# Editing a nanobody loop by loop against a bacterial arsenate reductase

The target is arsenate reductase from Lactococcus, possibly a single domain of it, and the binder is a nanobody.

Target sequence: MIRVYGEDKEKTLQKCVDWMCSHDLPFERVTKKNVNKEIVIDILKLTEGGFDDCVKNGYHAALNNCSFTEALNFIVKNPAILKEPIFFSETKLVVGFQIENLSVFLPRNQRGRGI

Starting nanobody: EVQLVESGGGLVQAGDSLRLSCTASGRLSSLADVAWFRQAPGKEREFVSVIQPLLGDTDYADSVRGRFSISADSAKNTVYLQMNSLKPEDTAVYYCAVAVPNPDYDYGDPSDYDHWGQGTQVTVSS

Predicted starting complex, target first:
Amino acid sequence: MIRVYGEDKEKTLQKCVDWMCSHDLPFERVTKKNVNKEIVIDILKLTEGGFDDCVKNGYHAALNNCSFTEALNFIVKNPAILKEPIFFSETKLVVGFQIENLSVFLPRNQRGRGI
Amino acid sequence: EVQLVESGGGLVQAGDSLRLSCTASGRLSSLADVAWFRQAPGKEREFVSVIQPLLGDTDYADSVRGRFSISADSAKNTVYLQMNSLKPEDTAVYYCAVAVPNPDYDYGDPSDYDHWGQGTQVTVSS
């Protein structure tokens, strides 16, 4: 199941959602109030660069200079510091509005490099 | 070990202003909340104000909202409490406190704070 986090730039996000619907990719939304430790860990496991890949740029130094537990607790208390949008499944992660990147969620026989 | 030192207390008249300072010695996480509490004689400590310096988020007890202002100077490792329009009811020992991030904590509850200063006396005469 693909999960979608983010409320920023709703019209631009809707284009990504419409693309997913047109490709028969079911998803569910994650709201800021529903962000918990498990969700943040699920996202972090899928990153290559940890917090740098999923947290807004102004917070990277602070989060990387404290314990993982402290950083995790801070994000859960303040989920607005996460980048928006984040698209994630059990195995795949896309951060941002680039529709062409969403093709990673398609079965391999349907993937296109342009979209 | 972080140590907190309050300063700026004193004796003033009703309607006056004071500015309290809380300076941390040692390493203080930028993710921590910094709060002011106060304790009047014979009463329990009560929440006054809180700031998260990285986010800039602040909150106030209803009894001081609009009269008190909290701010931070991260370069000086210091948090300030500007107290305007002081009343005799504001007479108390004022304490600075720090809490590490905890999504379940109540910033108005003294038991959720990990480090405390020694306090500074504020006395407001009528």
């Amino acid at each position: 199941m693909i999960r979608v986090y983010g409320e920023d730039k709703e019209k631009t996000l809707q284009k990504c959602v419409d693309w997913m619907c047109s490709h028969d990719l079911p998803f569910e939304r994650v709201t800021k109030k529903n962000v918990n430790k498990e969700i943040v860990i699920d996202i972090l496991k899928l990153t290559e660069g940890g917090f740098d890949d999923c947290v807004k740029n102004g917070y990277h130094a602070a989060l990387n200079n404290c314990s993982f537990t402290e950083a995790l607790n801070f994000i859960v208390k303040n989920p607005a510091i996460l980048k928006e949008p984040i698209f994630f499944s059990e195995t795949k992660l896309v951060v941002g509005f680039q529709i062409e990147n969403l093709s990673v969620f398609l079965p391999r026989n349907q993937r296109g490099r342009g979209i | 070990e972080v140590q907190l030192v309050e300063s700026g207390g004193g004796l003033v008249q009703a309607g006056d202003s004071l500015r309290l300072s809380c300076t941390a010695s040692g390493r203080l996480s930028s993710l921590a909340d910094v709060a002011w509490f106060r304790q009047a004689p014979g009463k329990e400590r009560e929440f006054v104000s809180v700031i998260q310096p990285l986010l800039g988020d602040t909150d106030y007890a209803d009894s001081v909202r609009g009269r008190f202002s909290i701010s931070a100077d991260s370069a000086k490792n210091t948090v300030y409490l500007q107290m305007n329009s002081l009343k005799p009811e504001d007479t108390a020992v004022y304490y600075c406190a720090v809490a590490v991030p905890n999504p379940d904590y109540d910033y108005g509850d003294p038991s959720d704070y990990d480090h405390w200063g020694q306090g500074t006396q504020v006395t407001v005469s009528s």

Every structure and every outcome below was computed: a structure prediction model judged how each edit changed binding, and nothing was measured in a lab. Residues are numbered sequentially along each chain as shown.

## Leucine 31 and the CDR3 loop

The first step changed leucine 31 to tryptophan and proline 103 to glutamine. Computed binding went down sharply, and the starting design remained the current lead. In that design the binder's Leu31, in the CDR1 loop, sat against the target's Leu63, Cys66, Glu70 and Phe74, while Pro103, in CDR3, rested on Asn73 and Val76. The model could not place either new side chain with confidence, so there are no new contacts to read. Tryptophan is much larger than leucine and may have been hard to fit, but the two edits were not tested apart.

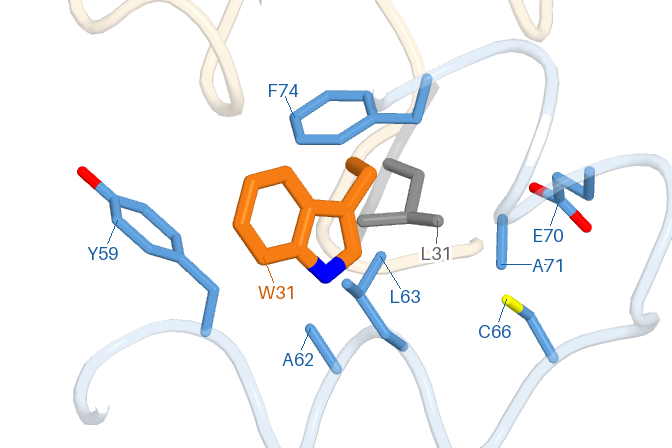
Leucine 31 to tryptophan, with the old side chain in gray, the new one in orange and target residues including Leu63, Cys66, Glu70 and Phe74 in blue; the variant is laid onto the earlier design's pose. Each close-up shows one of several predicted models, with close polar atoms joined by dashes; a bond that most other predictions lack is treated as absent in the text.

The next step paired leucine 31 to glutamine with asparagine 102 to glutamate. It was predicted to weaken binding by a large margin, leaving the current lead in place. Asn102, in CDR3, had made only slight contact with the target's Asn73 and Lys77, so Leu31 had more to lose. Glutamine is close to leucine in size but polar, probably a poor match for the largely nonpolar surface of Leu63, Cys66 and Phe74. No reliable position emerged for either new residue, and their effects cannot be separated.

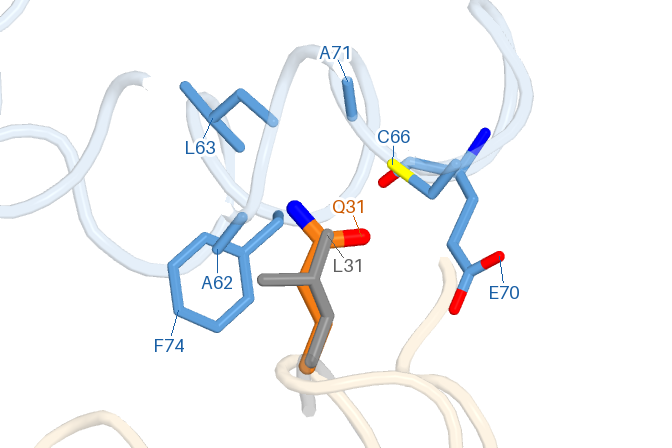
Leucine 31 to glutamine, near the target's Leu63, Cys66, Glu70 and Phe74, with the variant laid onto the earlier design's pose.

## The CDR2 loop

This step made two edits in CDR2: leucine 55 to proline and aspartate 57 to proline. A large drop in computed binding followed, and the lead did not change. The binder's Leu55 had been lodged against the target's Tyr59, Phe74 and Asn78; Asp57 had no steady contact. Proline restricts the backbone, so two of them so close together may have pulled the loop out of shape. The model was unsure where the altered loop would sit.

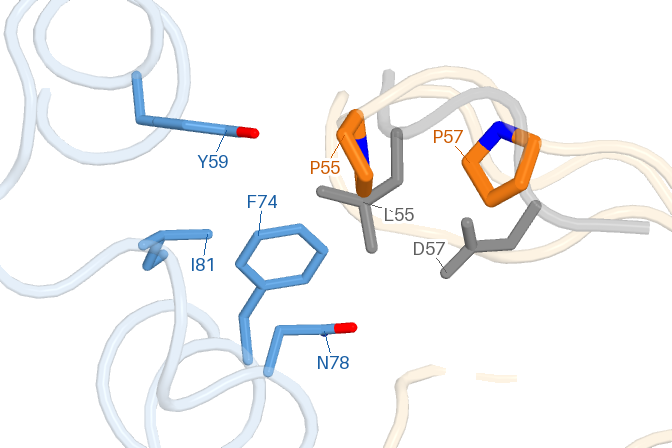
Leucine 55 to proline and aspartate 57 to proline, shown with the target's Tyr59, Phe74, Asn78 and Ile81.

Next came a single edit, leucine 54 to methionine. Computed binding fell steeply, and the edit was dropped. Leu54 had nestled among Tyr59, Ala62 and Phe74 on the target's helices. Methionine is also nonpolar, so lost greasiness is an unlikely cause; its longer, unbranched side chain may simply fill this space less well. The modelled position of Met54 was too uncertain to check that idea.

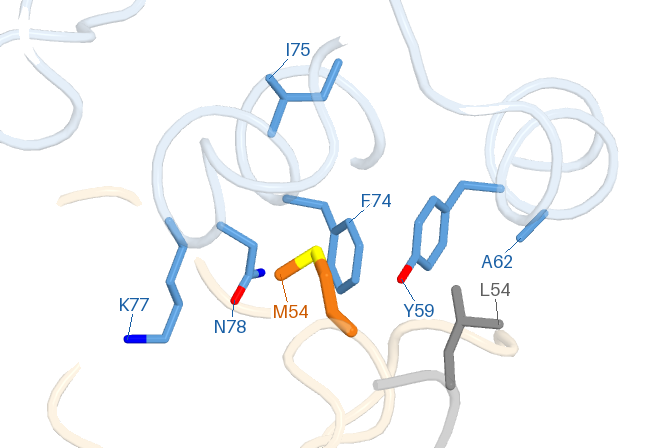
Leucine 54 to methionine, near the target's Tyr59, Ala62 and Phe74, with the variant laid onto the earlier design's pose.

The following step combined serine 30 to glycine, in CDR1, with leucine 54 to isoleucine. The pair was predicted to weaken binding, though less severely than the methionine edit, and the lead stood. Ser30 had only brushed the target's Ala62, while Leu54 held its place against Tyr59, Ala62 and Phe74. Isoleucine is as nonpolar as leucine but branches closer to the backbone, so shape may matter here. With both new residues placed uncertainly, the blame cannot be divided.

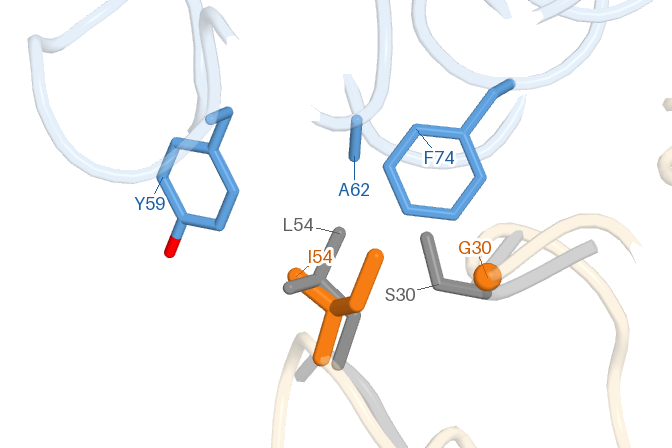
Serine 30 to glycine and leucine 54 to isoleucine, beside the target's Tyr59, Ala62 and Phe74.

Aspartate 57 to serine was then tried alone. Computed binding dropped a long way, and Asp57 stayed. That is a surprise from the contacts, since Asp57 had no steady partner on the target and Ser57 was not confidently placed. The edit removes a negative charge, but nothing in the contacts shows why that should cost so much.

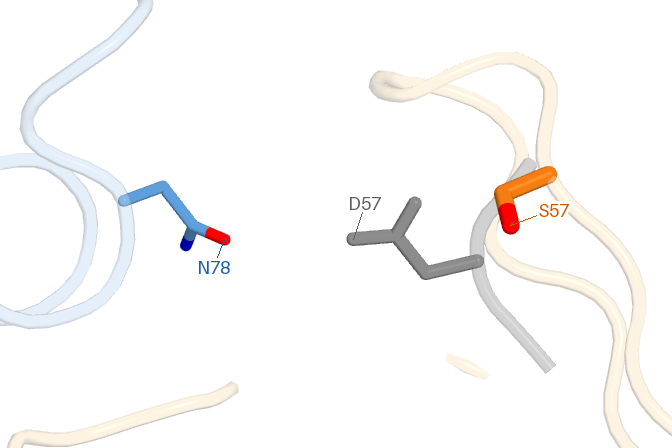
Aspartate 57 to serine, with the target's Asn78 nearby.

## CDR1 and its CDR3 neighbors

Here leucine 31 to valine was paired with aspartate 109 to leucine, near the end of CDR3. Computed binding went up, and the pair became the current lead. Val31 kept the contacts with the target's Cys66 and Phe74 but gave up those with Leu63 and Glu70. Leu109, like Asp109 before it, touched nothing steadily, while the binder's Tyr107 gained contact with Lys77. Valine is smaller yet still nonpolar, so it may suit this spot, but the gain belongs to the pair.

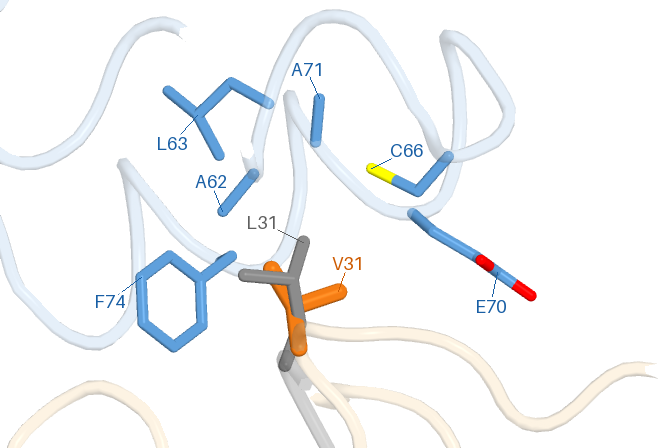
Leucine 31 to valine, near target residues including Leu63, Cys66, Glu70 and Phe74.

On that new lead, arginine 27 was changed to lysine and valine 31 to phenylalanine. The prediction was much weaker binding, so both edits were discarded. Arg27 had no steady contact at this stage, whereas Val31 lay against Cys66 and Phe74. Phenylalanine is nonpolar but far bulkier than valine, which may be too much for this position. Neither new side chain settled into a dependable pose, and the lysine edit may have contributed.

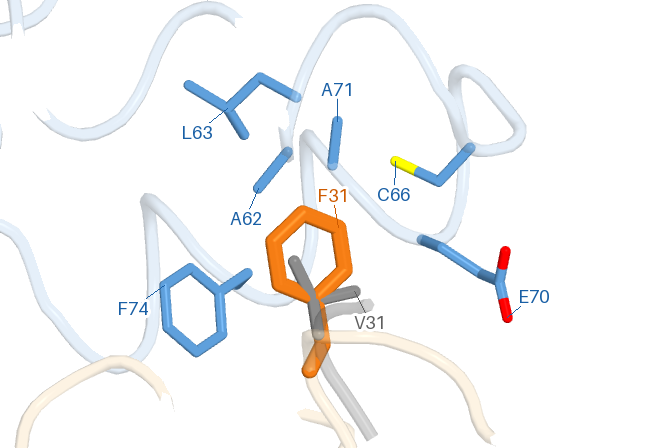
Valine 31 to phenylalanine, near target residues including Leu63, Cys66, Glu70 and Phe74.

The next step changed serine 30 to proline and valine 100 to leucine. Together they were predicted to strengthen binding, and they were carried forward. Pro30 rested on the target's Ala62 and Cys66, where Ser30 had only grazed Ala62. In CDR3, Leu100 made firm contact with Glu70, which Val100 had hardly reached. More nonpolar surface at both positions may explain the rise, although Tyr107 lost its contact with Lys77 and the edits were not separated.

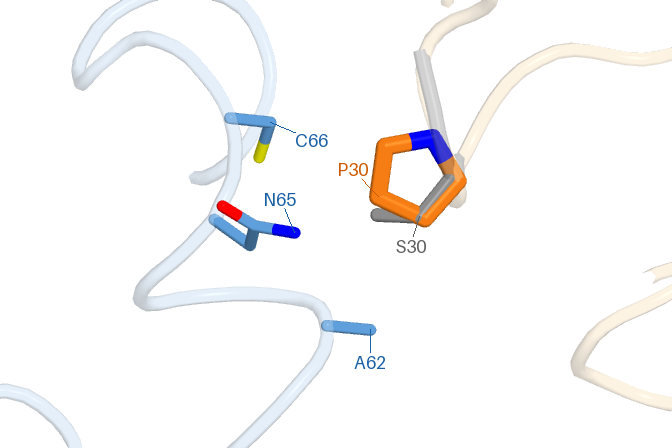
Serine 30 to proline, beside the target's Ala62, Asn65 and Cys66.

Arginine 27 to isoleucine and proline 30 to valine followed. Computed binding fell heavily, and the lead kept Arg27 and Pro30. Arg27 had made a passing contact with the target's Asn65, and Pro30 had its footing on Ala62 and Cys66. Isoleucine cannot offer arginine's charge or hydrogen bonds, which may matter beside a polar asparagine. The model gave no trustworthy placement for either replacement, so the valine edit may be equally to blame.

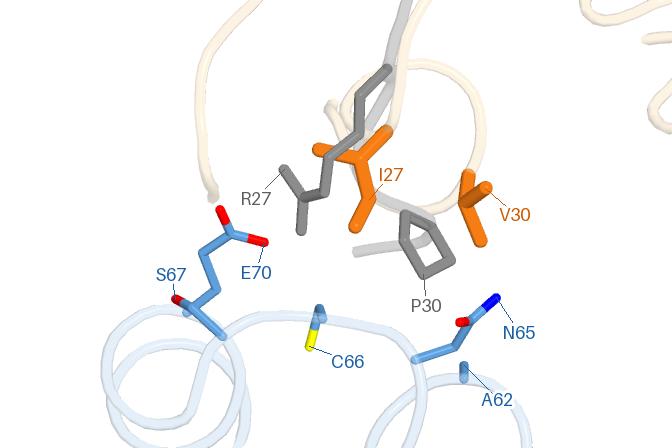
Arginine 27 to isoleucine and proline 30 to valine, near target residues including Ala62, Asn65 and Cys66, with the variant laid onto the earlier design's pose.

Another CDR1 pair came next: proline 30 to methionine and valine 31 to leucine. Binding was predicted to weaken, and the lead was unchanged. Leu31 touched more of the target than Val31 had, adding Ala62 and Leu63 to Cys66, Glu70 and Phe74, and the side chain of Arg27 gained a hydrogen bond to the backbone of Asn65. Met30, however, kept only a faint contact with Ala62 and lost Cys66. Methionine's flexibility may make it a poorer anchor than rigid proline, but more contacts elsewhere did not rescue the pair.

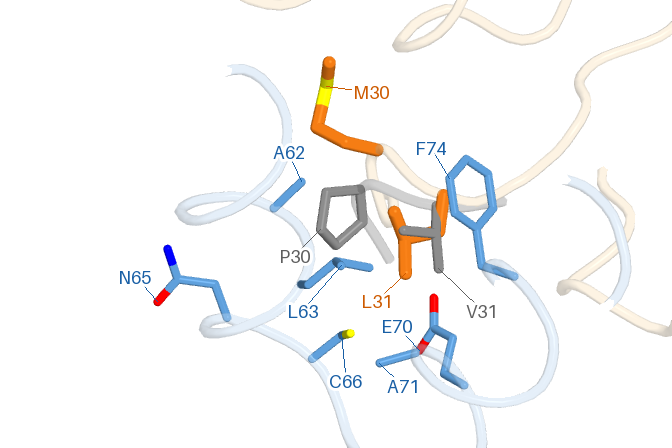
Proline 30 to methionine and valine 31 to leucine, near target residues including Ala62, Asn65, Cys66 and Phe74.

In this step proline 30 and leucine 100 both became isoleucine. Computed binding went down, and neither edit was kept. Ile30 still met Ala62 but no longer Cys66, and the unedited Val31 lost its contact with Glu70. Ile100 held on to Glu70 just as Leu100 had. The contacts therefore point more toward the CDR1 side, perhaps because isoleucine's shape differs from proline's, though they do not prove it.

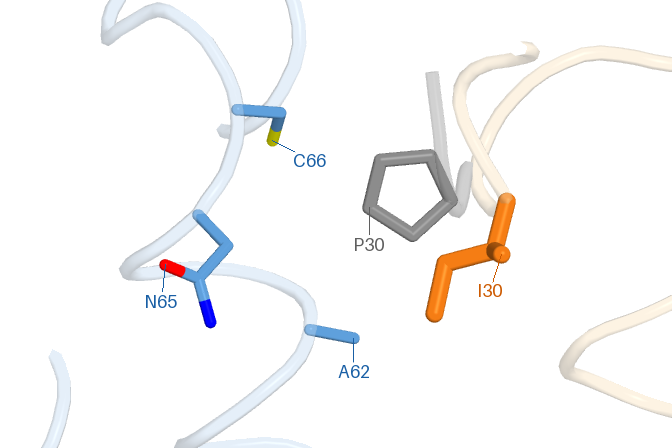
Proline 30 to isoleucine, beside the target's Ala62, Asn65 and Cys66.

## The CDR3 loop

Glycine 108 to arginine was tested by itself. It was predicted to strengthen binding and became part of the current lead. Neither Gly108 nor Arg108 had a steady contact with the target, but the neighboring Tyr107 regained its contact with Lys77. The larger arginine may favor a loop shape that brings Tyr107 into place; the contacts offer no more direct explanation.

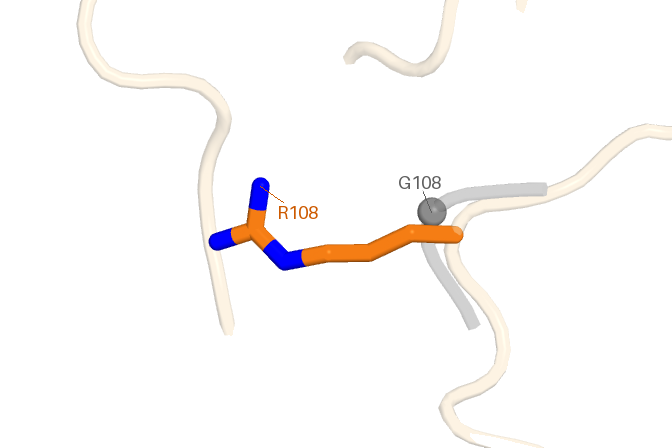
Glycine 108 to arginine, with no target residue close enough to be drawn.

Valine 31 to threonine was then combined with asparagine 102 to glycine. Computed binding fell by a large amount, and the lead held. Val31 had touched Cys66, Glu70 and Phe74; Thr31 kept only Phe74. Asn102's light contacts with Asn73 and Lys77 vanished, and the adjacent Pro101 lost its backbone hydrogen bond to Asn73 along with its packing on Asn73 and Phe74. Threonine is close to valine in size but more polar, which may suit Cys66 and Phe74 less well, while the glycine edit may also have disturbed CDR3.

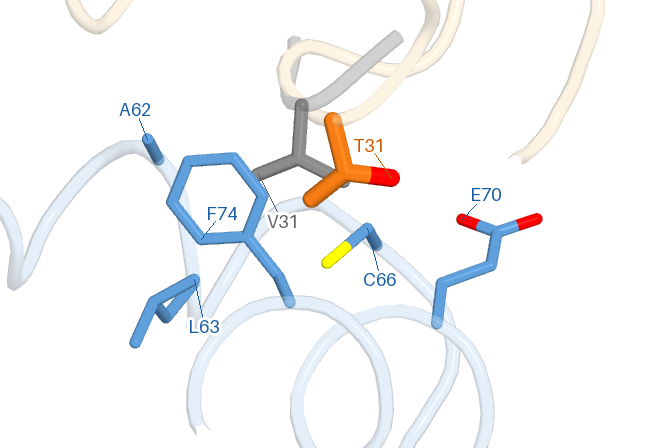
Valine 31 to threonine, near the target's Ala62, Leu63, Cys66, Glu70 and Phe74.

The next pair was leucine 100 to histidine and proline 101 to serine. It was predicted to weaken binding greatly, and the lead was retained. His100 stayed against Glu70 and even added a hydrogen bond to it. Ser101 preserved the backbone hydrogen bond to Asn73 and the contact with Phe74, but its packing on Asn73 was gone. Serine has less nonpolar surface than proline, a possible part of the cost, yet so large a fall is not explained by these contacts.

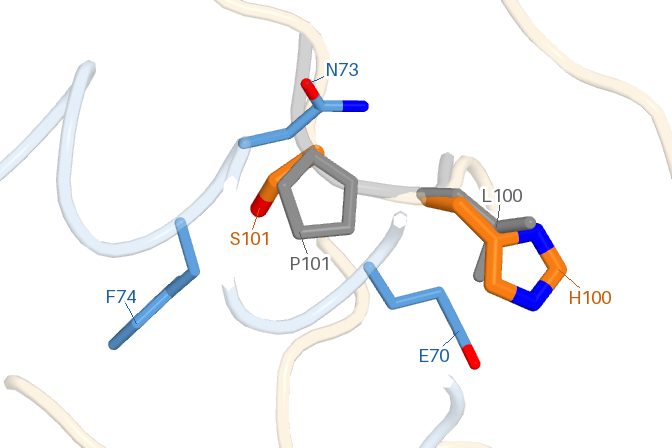
Leucine 100 to histidine and proline 101 to serine, beside the target's Glu70, Asn73 and Phe74.

## Glutamine 52 and proline 103

Back in CDR2, glutamine 52 was changed to phenylalanine. This single edit brought a large fall in computed binding, so Gln52 remained. Gln52 had lain against the target's Phe74, and Phe52 found no steady contact there, despite the potential for two aromatic rings to pair. Its bulk may have disturbed the surroundings: Val31 lost Glu70, Leu55 lost Tyr59, and the salt bridge between the binder's Asp33 and the target's Lys77 disappeared.

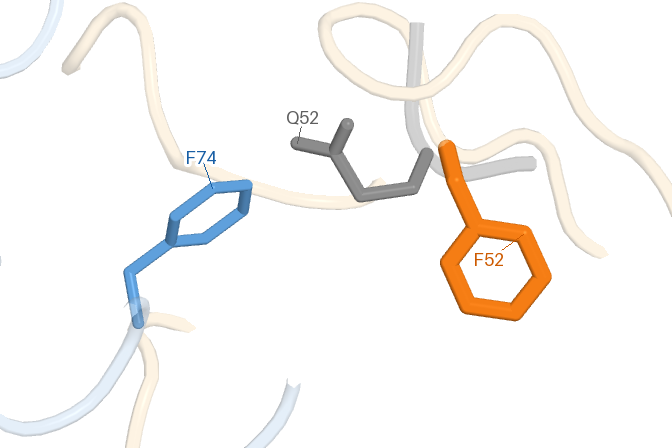
Glutamine 52 to phenylalanine, near the target's Phe74.

Proline 103 to methionine was another single edit. Computed binding went down, and proline was kept. Met103 still touched Val76 but not Asn73, and two contacts with Lys77 were lost, the salt bridge from Asp33 and the packing of Tyr107. Flexible methionine may hold this part of CDR3 less firmly than proline does.

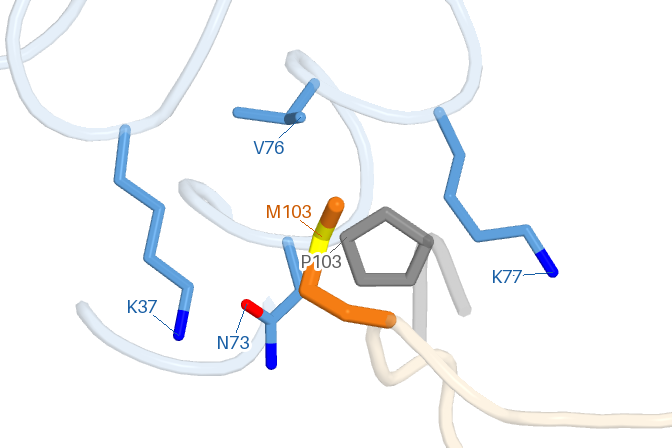
Proline 103 to methionine, near the target's Lys37, Asn73, Val76 and Lys77.

## Where CDR1 meets CDR2

This step joined proline 30 to glycine with leucine 54 to phenylalanine. Computed binding fell far, and the lead was not replaced. Pro30 had been in contact with Ala62, Asn65 and Cys66, and Leu54 with Tyr59, Ala62 and Phe74. Glycine has no side chain to cover that surface, while phenylalanine may be too bulky for the leucine site. Neither residue could be placed reliably, so their shares of the loss are unknown.

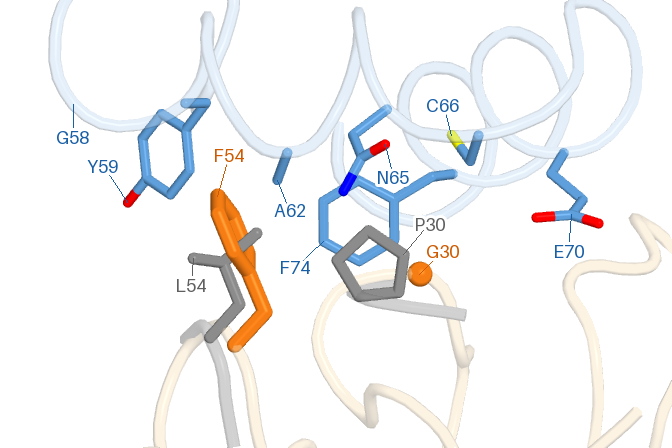
Proline 30 to glycine and leucine 54 to phenylalanine, near target residues including Tyr59, Ala62, Cys66 and Phe74, with the variant laid onto the earlier design's pose.

## The resulting design

The best design overall is the lead that gained Arg108. It differs from the start by serine 30 to proline, leucine 31 to valine, valine 100 to leucine, glycine 108 to arginine and aspartate 109 to leucine. Its predicted binding is far stronger than the starting design's, with moderate confidence in the modelled interface.

Final nanobody: EVQLVESGGGLVQAGDSLRLSCTASGRLSPVADVAWFRQAPGKEREFVSVIQPLLGDTDYADSVRGRFSISADSAKNTVYLQMNSLKPEDTAVYYCAVALPNPDYDYRLPSDYDHWGQGTQVTVSS

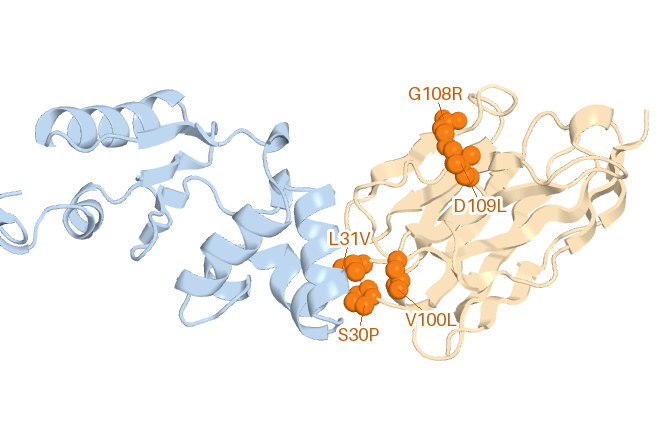
The whole final complex, with the target in pale blue, the nanobody in pale orange and the side chains that differ from the start as orange spheres.

## What this target wants from a binder

The predictions favor a compact, mostly nonpolar surface set against the target's helices, with a few polar contacts at its edges. In CDR2, leucine at 54 is the clearest preference: methionine alone was costly, and isoleucine and phenylalanine did no better in pairs. It covers Tyr59, Ala62 and Phe74. Leu55 extends that patch to Asn78, though its only replacement, proline, came with a second edit. Gln52 is best left alone, since phenylalanine lost the contact with Phe74.

In CDR1, the predictions favor proline at 30, against Ala62, Asn65 and Cys66, and a small nonpolar valine at 31, against Cys66, Glu70 and Phe74. Larger or more polar residues at 31 all came in losing pairs, so this remains a tendency rather than an isolated effect. Arg27, which reaches the backbone of Asn65, and Asp33, which pairs its charge with Lys77, look worth keeping.

In CDR3, Leu100 beside Glu70, Pro101 by Asn73 and Phe74, and Pro103 over Asn73 and Val76 form the other side of the interface. Only the methionine edit at 103 was tested alone there. Tyr107 adds contact with Lys77, and Arg108 helped in the predictions without touching the target.

What to avoid, then, is bulk at 31 and 52, changes of shape at 54, and the assumption that a residue without contacts is free to change: Asp57 had none, yet replacing it was predicted to be costly.